# Nanobody mutations at a site on SAM hydroxide adenosyltransferase

A tryptophan stands on one strand of this site on bacterial SAM hydroxide adenosyltransferase, with an isoleucine, an aspartate and several loops nearby. The binder is a 122-residue nanobody. Every structure and outcome here is a model's prediction, plausible but untested by experiment.

Target sequence: VVELTYQKAKATKGEVKGNIPILDIQYGNVWSNISDELLNQAGIKLNDTLCVTISEGSQQKYAGKMPYVASFGDVPEGQPMVYLNSLLNVSVALNMDNFAQKHQVASGADWNIDVKKCTK

Starting nanobody: QVQLQESGGGSVQAGGSLTLSCAASGYLEDFALMGWFRQAPGKENEGVAAISIREGYTTYADSVKGRFTISRDNAKDTVYLRMNSLKPEDTAIYYCASEDITPRGRGEFDYWGQGTQVTVSS

Predicted structure:
Amino acid sequence: VVELTYQKAKATKGEVKGNIPILDIQYGNVWSNISDELLNQAGIKLNDTLCVTISEGSQQKYAGKMPYVASFGDVPEGQPMVYLNSLLNVSVALNMDNFAQKHQVASGADWNIDVKKCTK
Amino acid sequence: QVQLQESGGGSVQAGGSLTLSCAASGYLEDFALMGWFRQAPGKENEGVAAISIREGYTTYADSVKGRFTISRDNAKDTVYLRMNSLKPEDTAIYYCASEDITPRGRGEFDYWGQGTQVTVSS
């Protein structure tokens, strides 16, 4: 059994932060430990444009904008999205491409994700 | 055709423990992920835990962290859910589910068992 120690995911107004315990590896989808309830607490709603930052420790590996969508088909091929996985946790993917491979993102206790409503 | 069969459900008093098993008709190493889901009466189906079969990494819903443990035994082609410190709100039908390792369209958890009842009384 592989056990990893993770910081507890948390919400503040307009922002959720957490870790990446697992990848859906054959698709390259990033599965966080941030629940849909934390999105609700933060006031983040479907179709919001979100600013996503992924880091390994203190090193930023990705930063970009993407919509929070209900379905992969809601974004063009190759474009990023935030969605809820089967455990209703915040997840990141590319439509028809491999997000984790393209952006060299992995899983583990040192991998962090910050998702917030984009500011002006 | 992949078949998943849950077992180990039953009745237990609050604070008790149960271990669920999910036996696969084929090799576990043919799956990328396996997970446990539950559905209580009048509620939506809820993901509980998932494990990456080849790597052994695990993730959990907030409601069960620290109490439930998912594990696998590739030699027996079986995935387990050890449930400790059970509460009445854990009462539900528990389903195991799997996702094929071979890439297919954009989908998670395509194969599902028939479910096993867990009842936690106060």

Numbering runs sequentially along each chain, without an antibody scheme. Each step mutates the parent sequence, the best design so far, which is replaced only when a variant does better.

## Ile51Val

Ile51, in the binder's CDR2, only grazes target Ile22. Predicted affinity is about unchanged with valine. The faint contact persists, though binder Ala50 loses its packing on target Leu87, so the missing methylene seems to matter little.

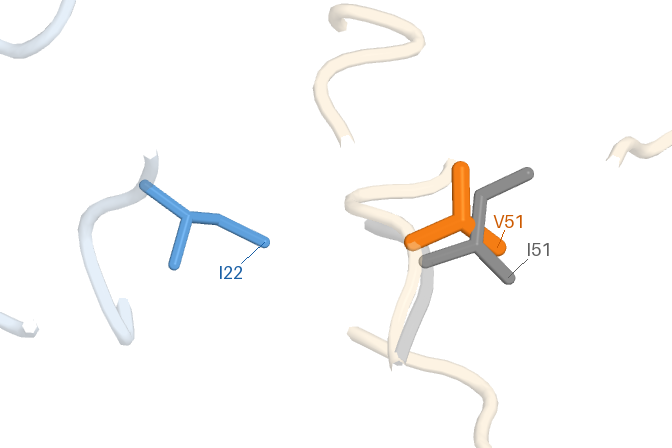
Ile51Val beside target Ile22, with the old side chain gray, the new one orange and target residues blue. In every panel, a dashed line is a polar contact in that particular model; a bond that most other predictions lack is treated as absent in the text.

## Glu108Asp

In CDR3, Glu108 packs against target Trp31, Asn85 and Ser86 and hydrogen-bonds to Ser86's side chain and backbone, while lying near the like charge of Asp24. Aspartate is predicted to impair binding. No reliable pose emerges; the shorter side chain probably cannot reach Ser86 as well.

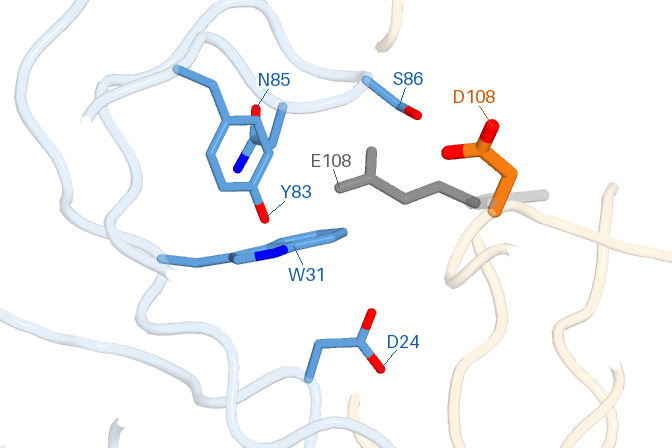
Glu108Asp with target Asp24, Trp31, Asn85 and Ser86.

## Arg106Ile

Arg106 of CDR3 lies against target Phe72 and Met96. The isoleucine variant underperforms in silico, and its placement is uncertain. Although these partners are hydrophobic, reaching them may take arginine's long, flexible chain.

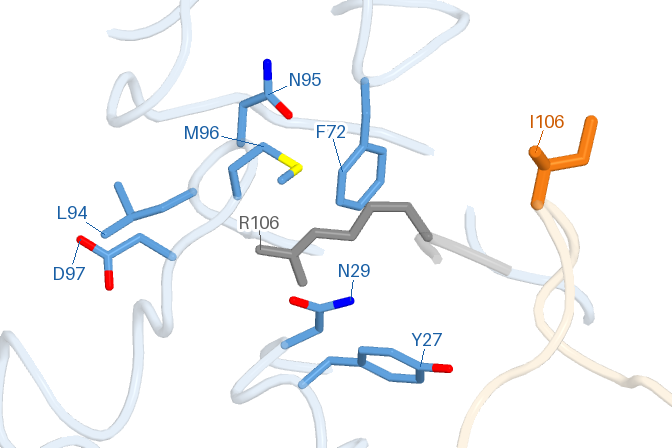
Arg106Ile, laid onto the parent's pose, near target Tyr27, Phe72 and Met96.

## Glu99Ser

Glu99 in CDR3 packs against and hydrogen-bonds to target Gln26, close to the negative Asp24. With serine, predicted affinity is lower. The model settles on no pose, but the Gln26 interaction plausibly outweighs any relief from repulsion.

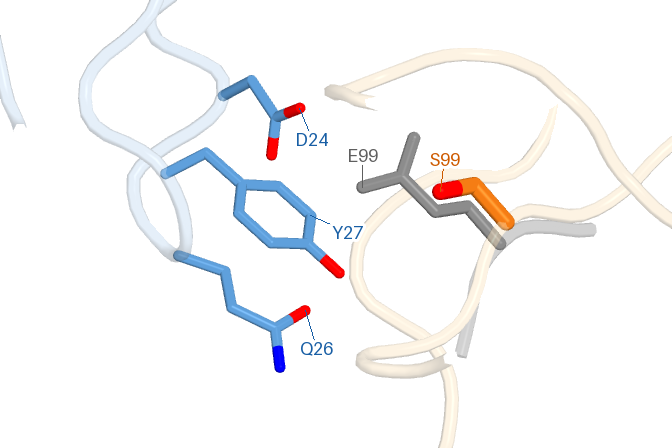
Glu99Ser with target Asp24, Gln26 and Tyr27.

## Arg104Leu

CDR3's Arg104 brushes target Tyr27. Leucine performs about equally in silico. It skims Gln26 instead, and binder Gly105 loses its backbone hydrogen bond to Tyr27, suggesting a peripheral position in an adaptable stretch of loop.

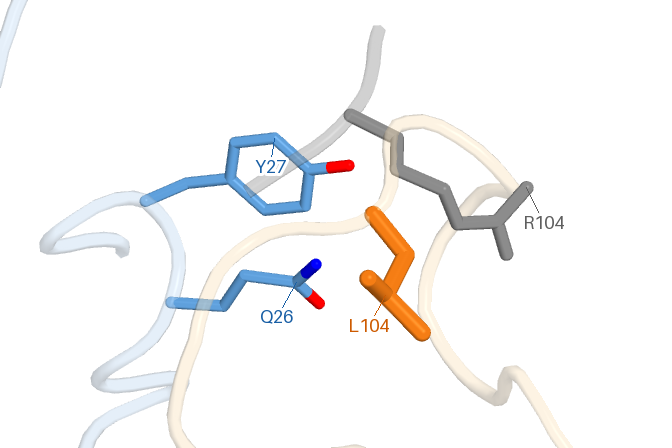
Arg104Leu near target Gln26 and Tyr27.

## Leu33Gly

Leu33 in CDR1 nestles against target Ile22, Asp24 and Trp31. Glycine is predicted to impair binding severely. The complex becomes uncertain, probably because removing the side chain leaves a gap over the hydrophobic strand surface.

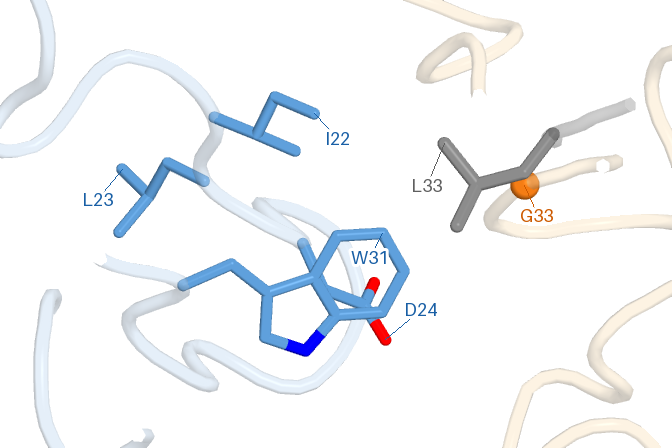
Leu33Gly facing target Ile22, Leu23, Asp24 and Trp31.

## Asp100His

Asp100, in CDR3, makes only marginal contact with target Gln26. Histidine leaves predicted affinity essentially level, and the parent sequence stays. The new residue is equally marginal. Binder Arg104 gains a backbone hydrogen bond to Gln26, perhaps offset by Ala50 and Ser52 losing their packing on target Leu87 and Ile22, respectively.

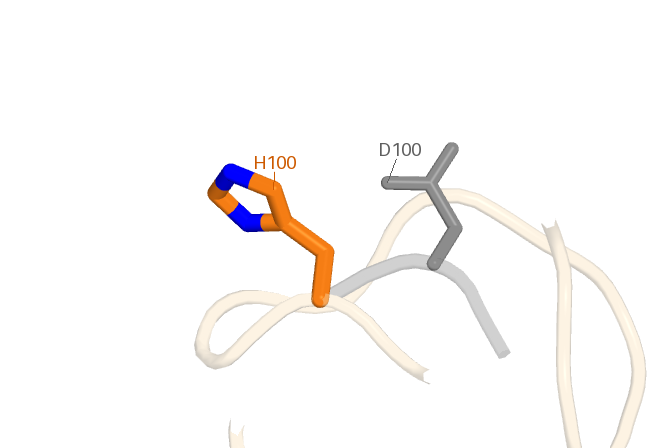
Asp100His, with no target residue close enough to be drawn.

## Arg106Asp

This step returns to Arg106, which rests on target Phe72 and Met96. The charge reversal underperforms in silico and gives no dependable pose. Aspartate, like isoleucine, is shorter than arginine, so lost reach could explain both results, though the lost positive charge may also matter.

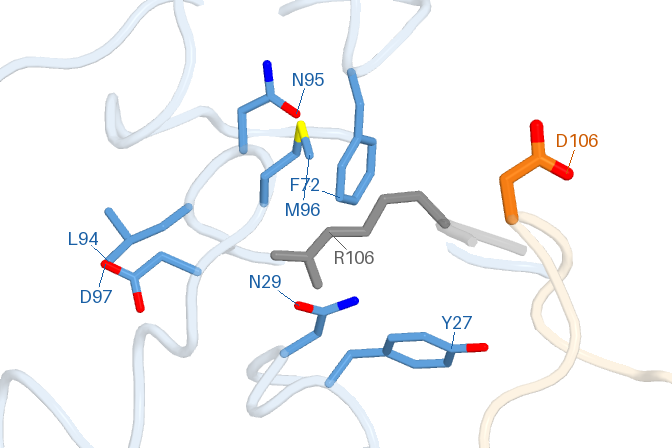
Arg106Asp near target Tyr27, Phe72, Met96 and Asp97.

## Leu33Phe

An aromatic ring replaces Leu33 against target Ile22, Asp24 and Trp31. Predicted affinity is far lower. The model cannot place the variant with confidence; given the glycine result, the space may need filling yet be too tight for a ring.

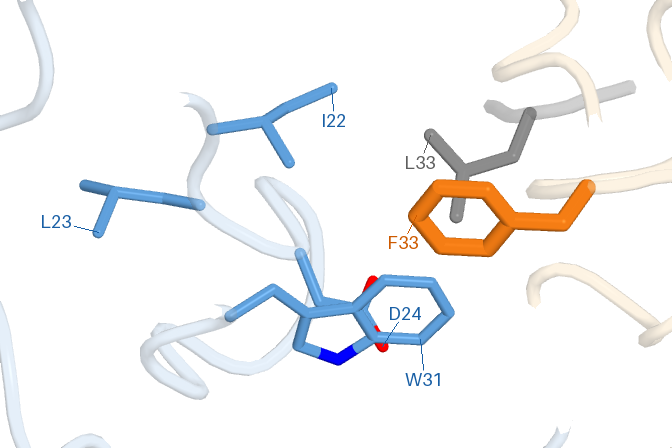
Leu33Phe facing target Ile22, Leu23, Asp24 and Trp31.

## Glu108Thr

Threonine replaces Glu108, the partner of target Trp31, Asn85 and Ser86, removing its charge near Asp24. The mutation is predicted to impair binding greatly, leaving the pose unresolved. Aspartate keeps the carboxylate without the length, and threonine keeps neither, which may explain the larger loss.

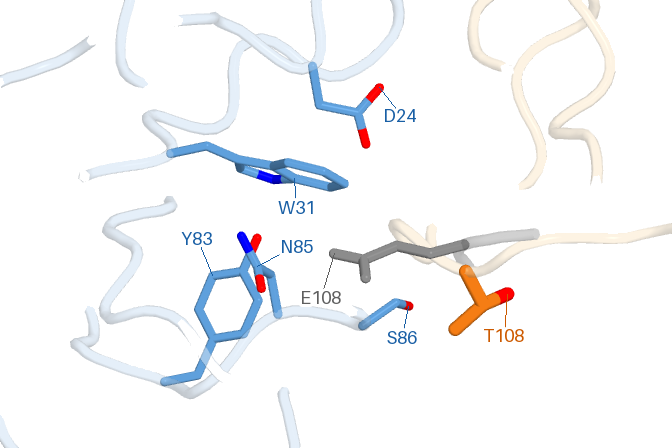
Glu108Thr with target Asp24, Trp31, Asn85 and Ser86.

## Leu33Val

Here Leu33, packed on target Ile22, Asp24 and Trp31, becomes a shorter, beta-branched hydrophobe. Valine underperforms by a wide margin in silico, without a trustworthy pose. Together with glycine and phenylalanine, it suggests that this spot needs leucine's particular size and shape.

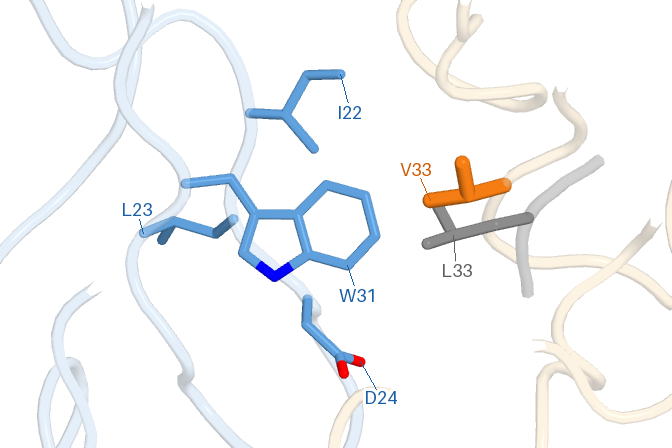
Leu33Val facing target Ile22, Leu23, Asp24 and Trp31.

## Ile51Asp

Ile51, at the fringe of target Ile22, becomes acidic. Predicted affinity is lower, and the binder's position is unclear. So faint a contact hardly explains this. Since valine is tolerated, a hydrophobic residue here may support the nanobody's own fold.

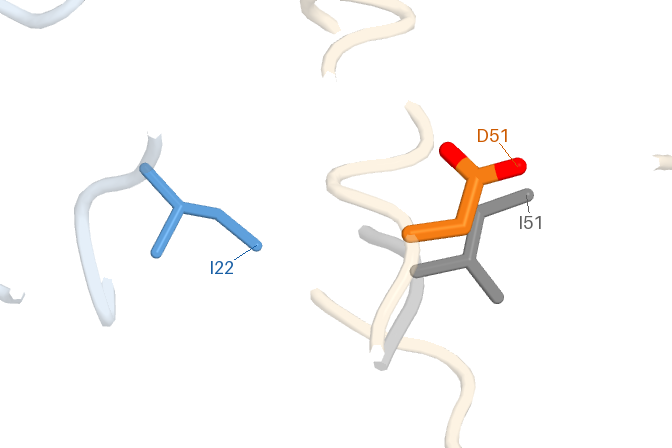
Ile51Asp beside target Ile22.

## Ser52Leu

Ser52 of CDR2 sits against target Ile22. Leucine is predicted to impair binding sharply. No convincing complex forms, possibly because the bulkier side chain crowds a contact that serine already fills.

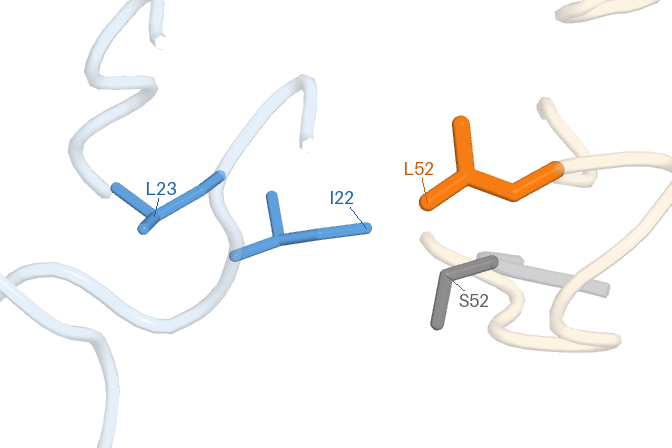
Ser52Leu with target Ile22 and Leu23.

## Tyr57Ser

Tyr57 in CDR2 lightly touches target Pro21, Ile22 and Ser107. The serine variant outperforms the parent sequence in silico and takes its place. Ser57 packs on Ile22, while binder Ala32 and Pro103 gain packing on target Gln26 and Tyr27, respectively. Shedding a loosely engaged ring may let the nanobody settle closer.

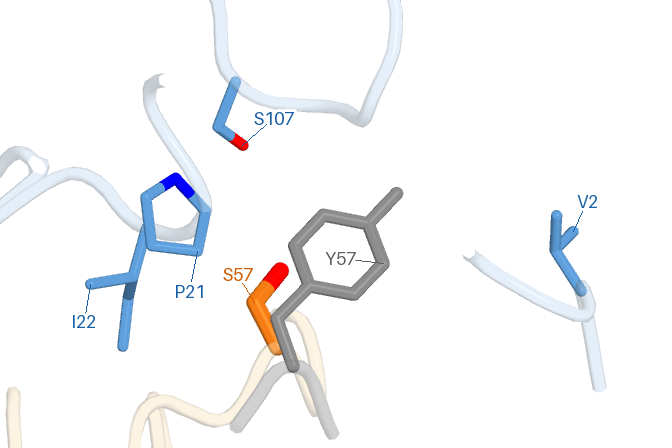
Tyr57Ser among target Val2, Pro21, Ile22 and Ser107.

## Asp100Leu

In the new parent sequence, Asp100 hydrogen-bonds through its backbone to target Gln26. Leucine is predicted to improve binding substantially and is carried forward with Ser57.

That bond remains, and binder Thr102 adds its own backbone bond to Gln26. Meanwhile Ser57 loses its packing on target Ile22, and Pro103 and Arg104 lose their packing and backbone bond, respectively, with target Tyr27. These exchanges do not clearly explain so large a gain. Leucine may favor a better CDR3 shape, something histidine does not appear to achieve in the earlier parent.

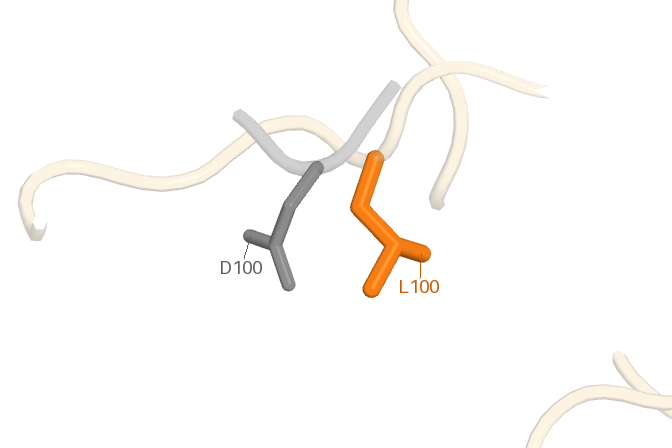
Asp100Leu, with no target residue near enough to be shown.

## Leu100Ser

Leu100 meets target Gln26 through a backbone hydrogen bond. With serine, predicted affinity is much lower. The bond survives, so the contacts do not account for the drop. Leucine's advantage seems to lie in its hydrophobic bulk, beyond merely removing aspartate's charge.

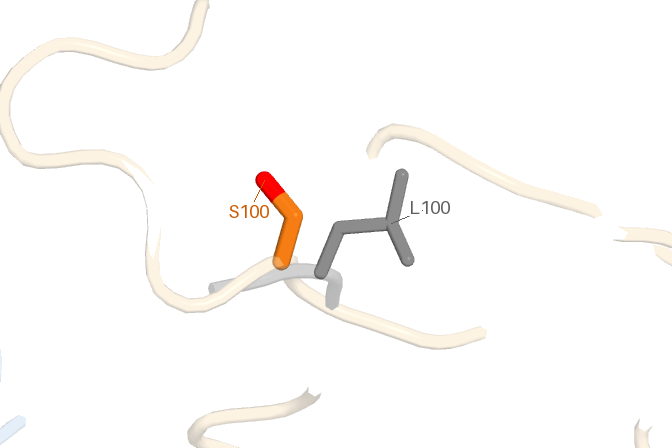
Leu100Ser, with no target residue within drawing range.

## Phe109Ala

Phe109 in CDR3 covers target Trp31, Ser86 and Leu87. Alanine underperforms heavily in silico and yields no reliable placement. A methyl group probably cannot replace the ring's broad contact with the tryptophan and leucine.

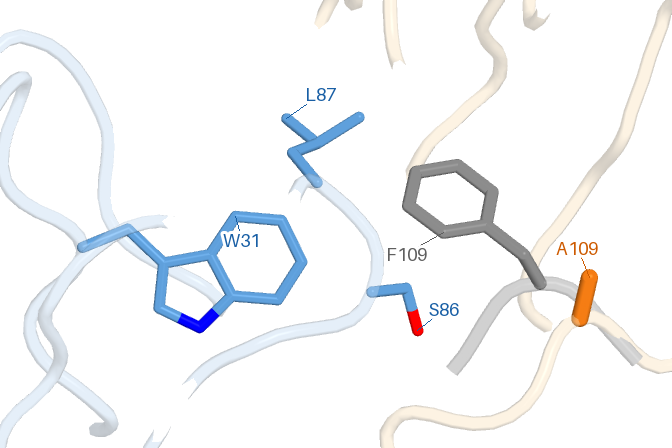
Phe109Ala, laid onto the parent's pose, with target Trp31, Ser86 and Leu87.

## Glu55Phe

Glu55 of CDR2 just reaches target Ile25. Phenylalanine is predicted to impair binding strongly, and the pose is left in doubt. The slight original contact offers no clear explanation, though a bulky hydrophobe might disturb the loop.

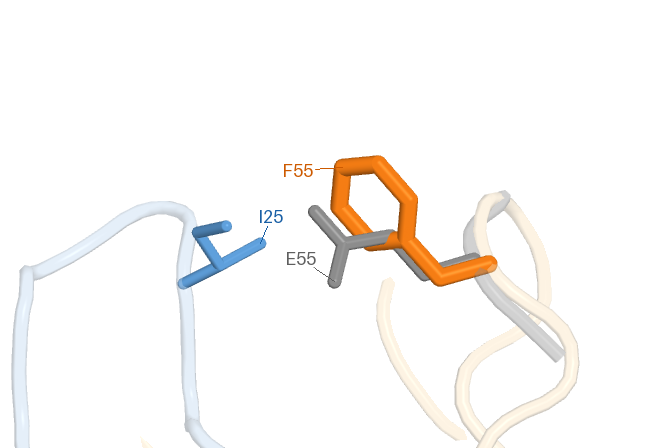
Glu55Phe, laid onto the parent's pose, near target Ile25.

## Final design

The best design is Tyr57Ser + Asp100Leu. Its predicted affinity is far higher than the starting nanobody's, and its interface is modelled with confidence.

Final sequence: QVQLQESGGGSVQAGGSLTLSCAASGYLEDFALMGWFRQAPGKENEGVAAISIREGSTTYADSVKGRFTISRDNAKDTVYLRMNSLKPEDTAIYYCASELITPRGRGEFDYWGQGTQVTVSS

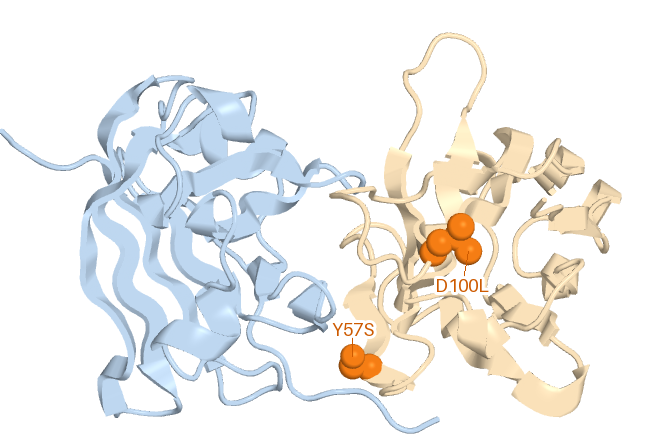
The final complex, with the target pale blue, the binder pale orange and the side chains that differ from the start as orange spheres.

## What this target wants from a binder

The predictions favor closely fitted hydrophobic cover for target Trp31, supplied by binder Leu33 and Phe109. They also favor long side chains in CDR3: Glu108 to hydrogen-bond with target Ser86, Glu99 to do so with Gln26, and Arg106 to reach Phe72. Binder Phe37 and Thr59, never mutated here, add packing on the target's Ser86–Leu87 and Pro21–Ile22 segments, respectively.

Near target Ile22, small residues are preferred at binder positions 52 and 57. Position 100 does best with leucine, apparently indirectly, in a loop whose backbone hydrogen-bonds to target Gln26 and Tyr27.

The predictions argue against resizing Leu33, shortening residues 99, 106, 108 or 109, placing an acid at 51, or adding hydrophobic bulk at 52 or 55. Although both interface glutamates lie near target Asp24, trading either for a short neutral residue lowers predicted affinity.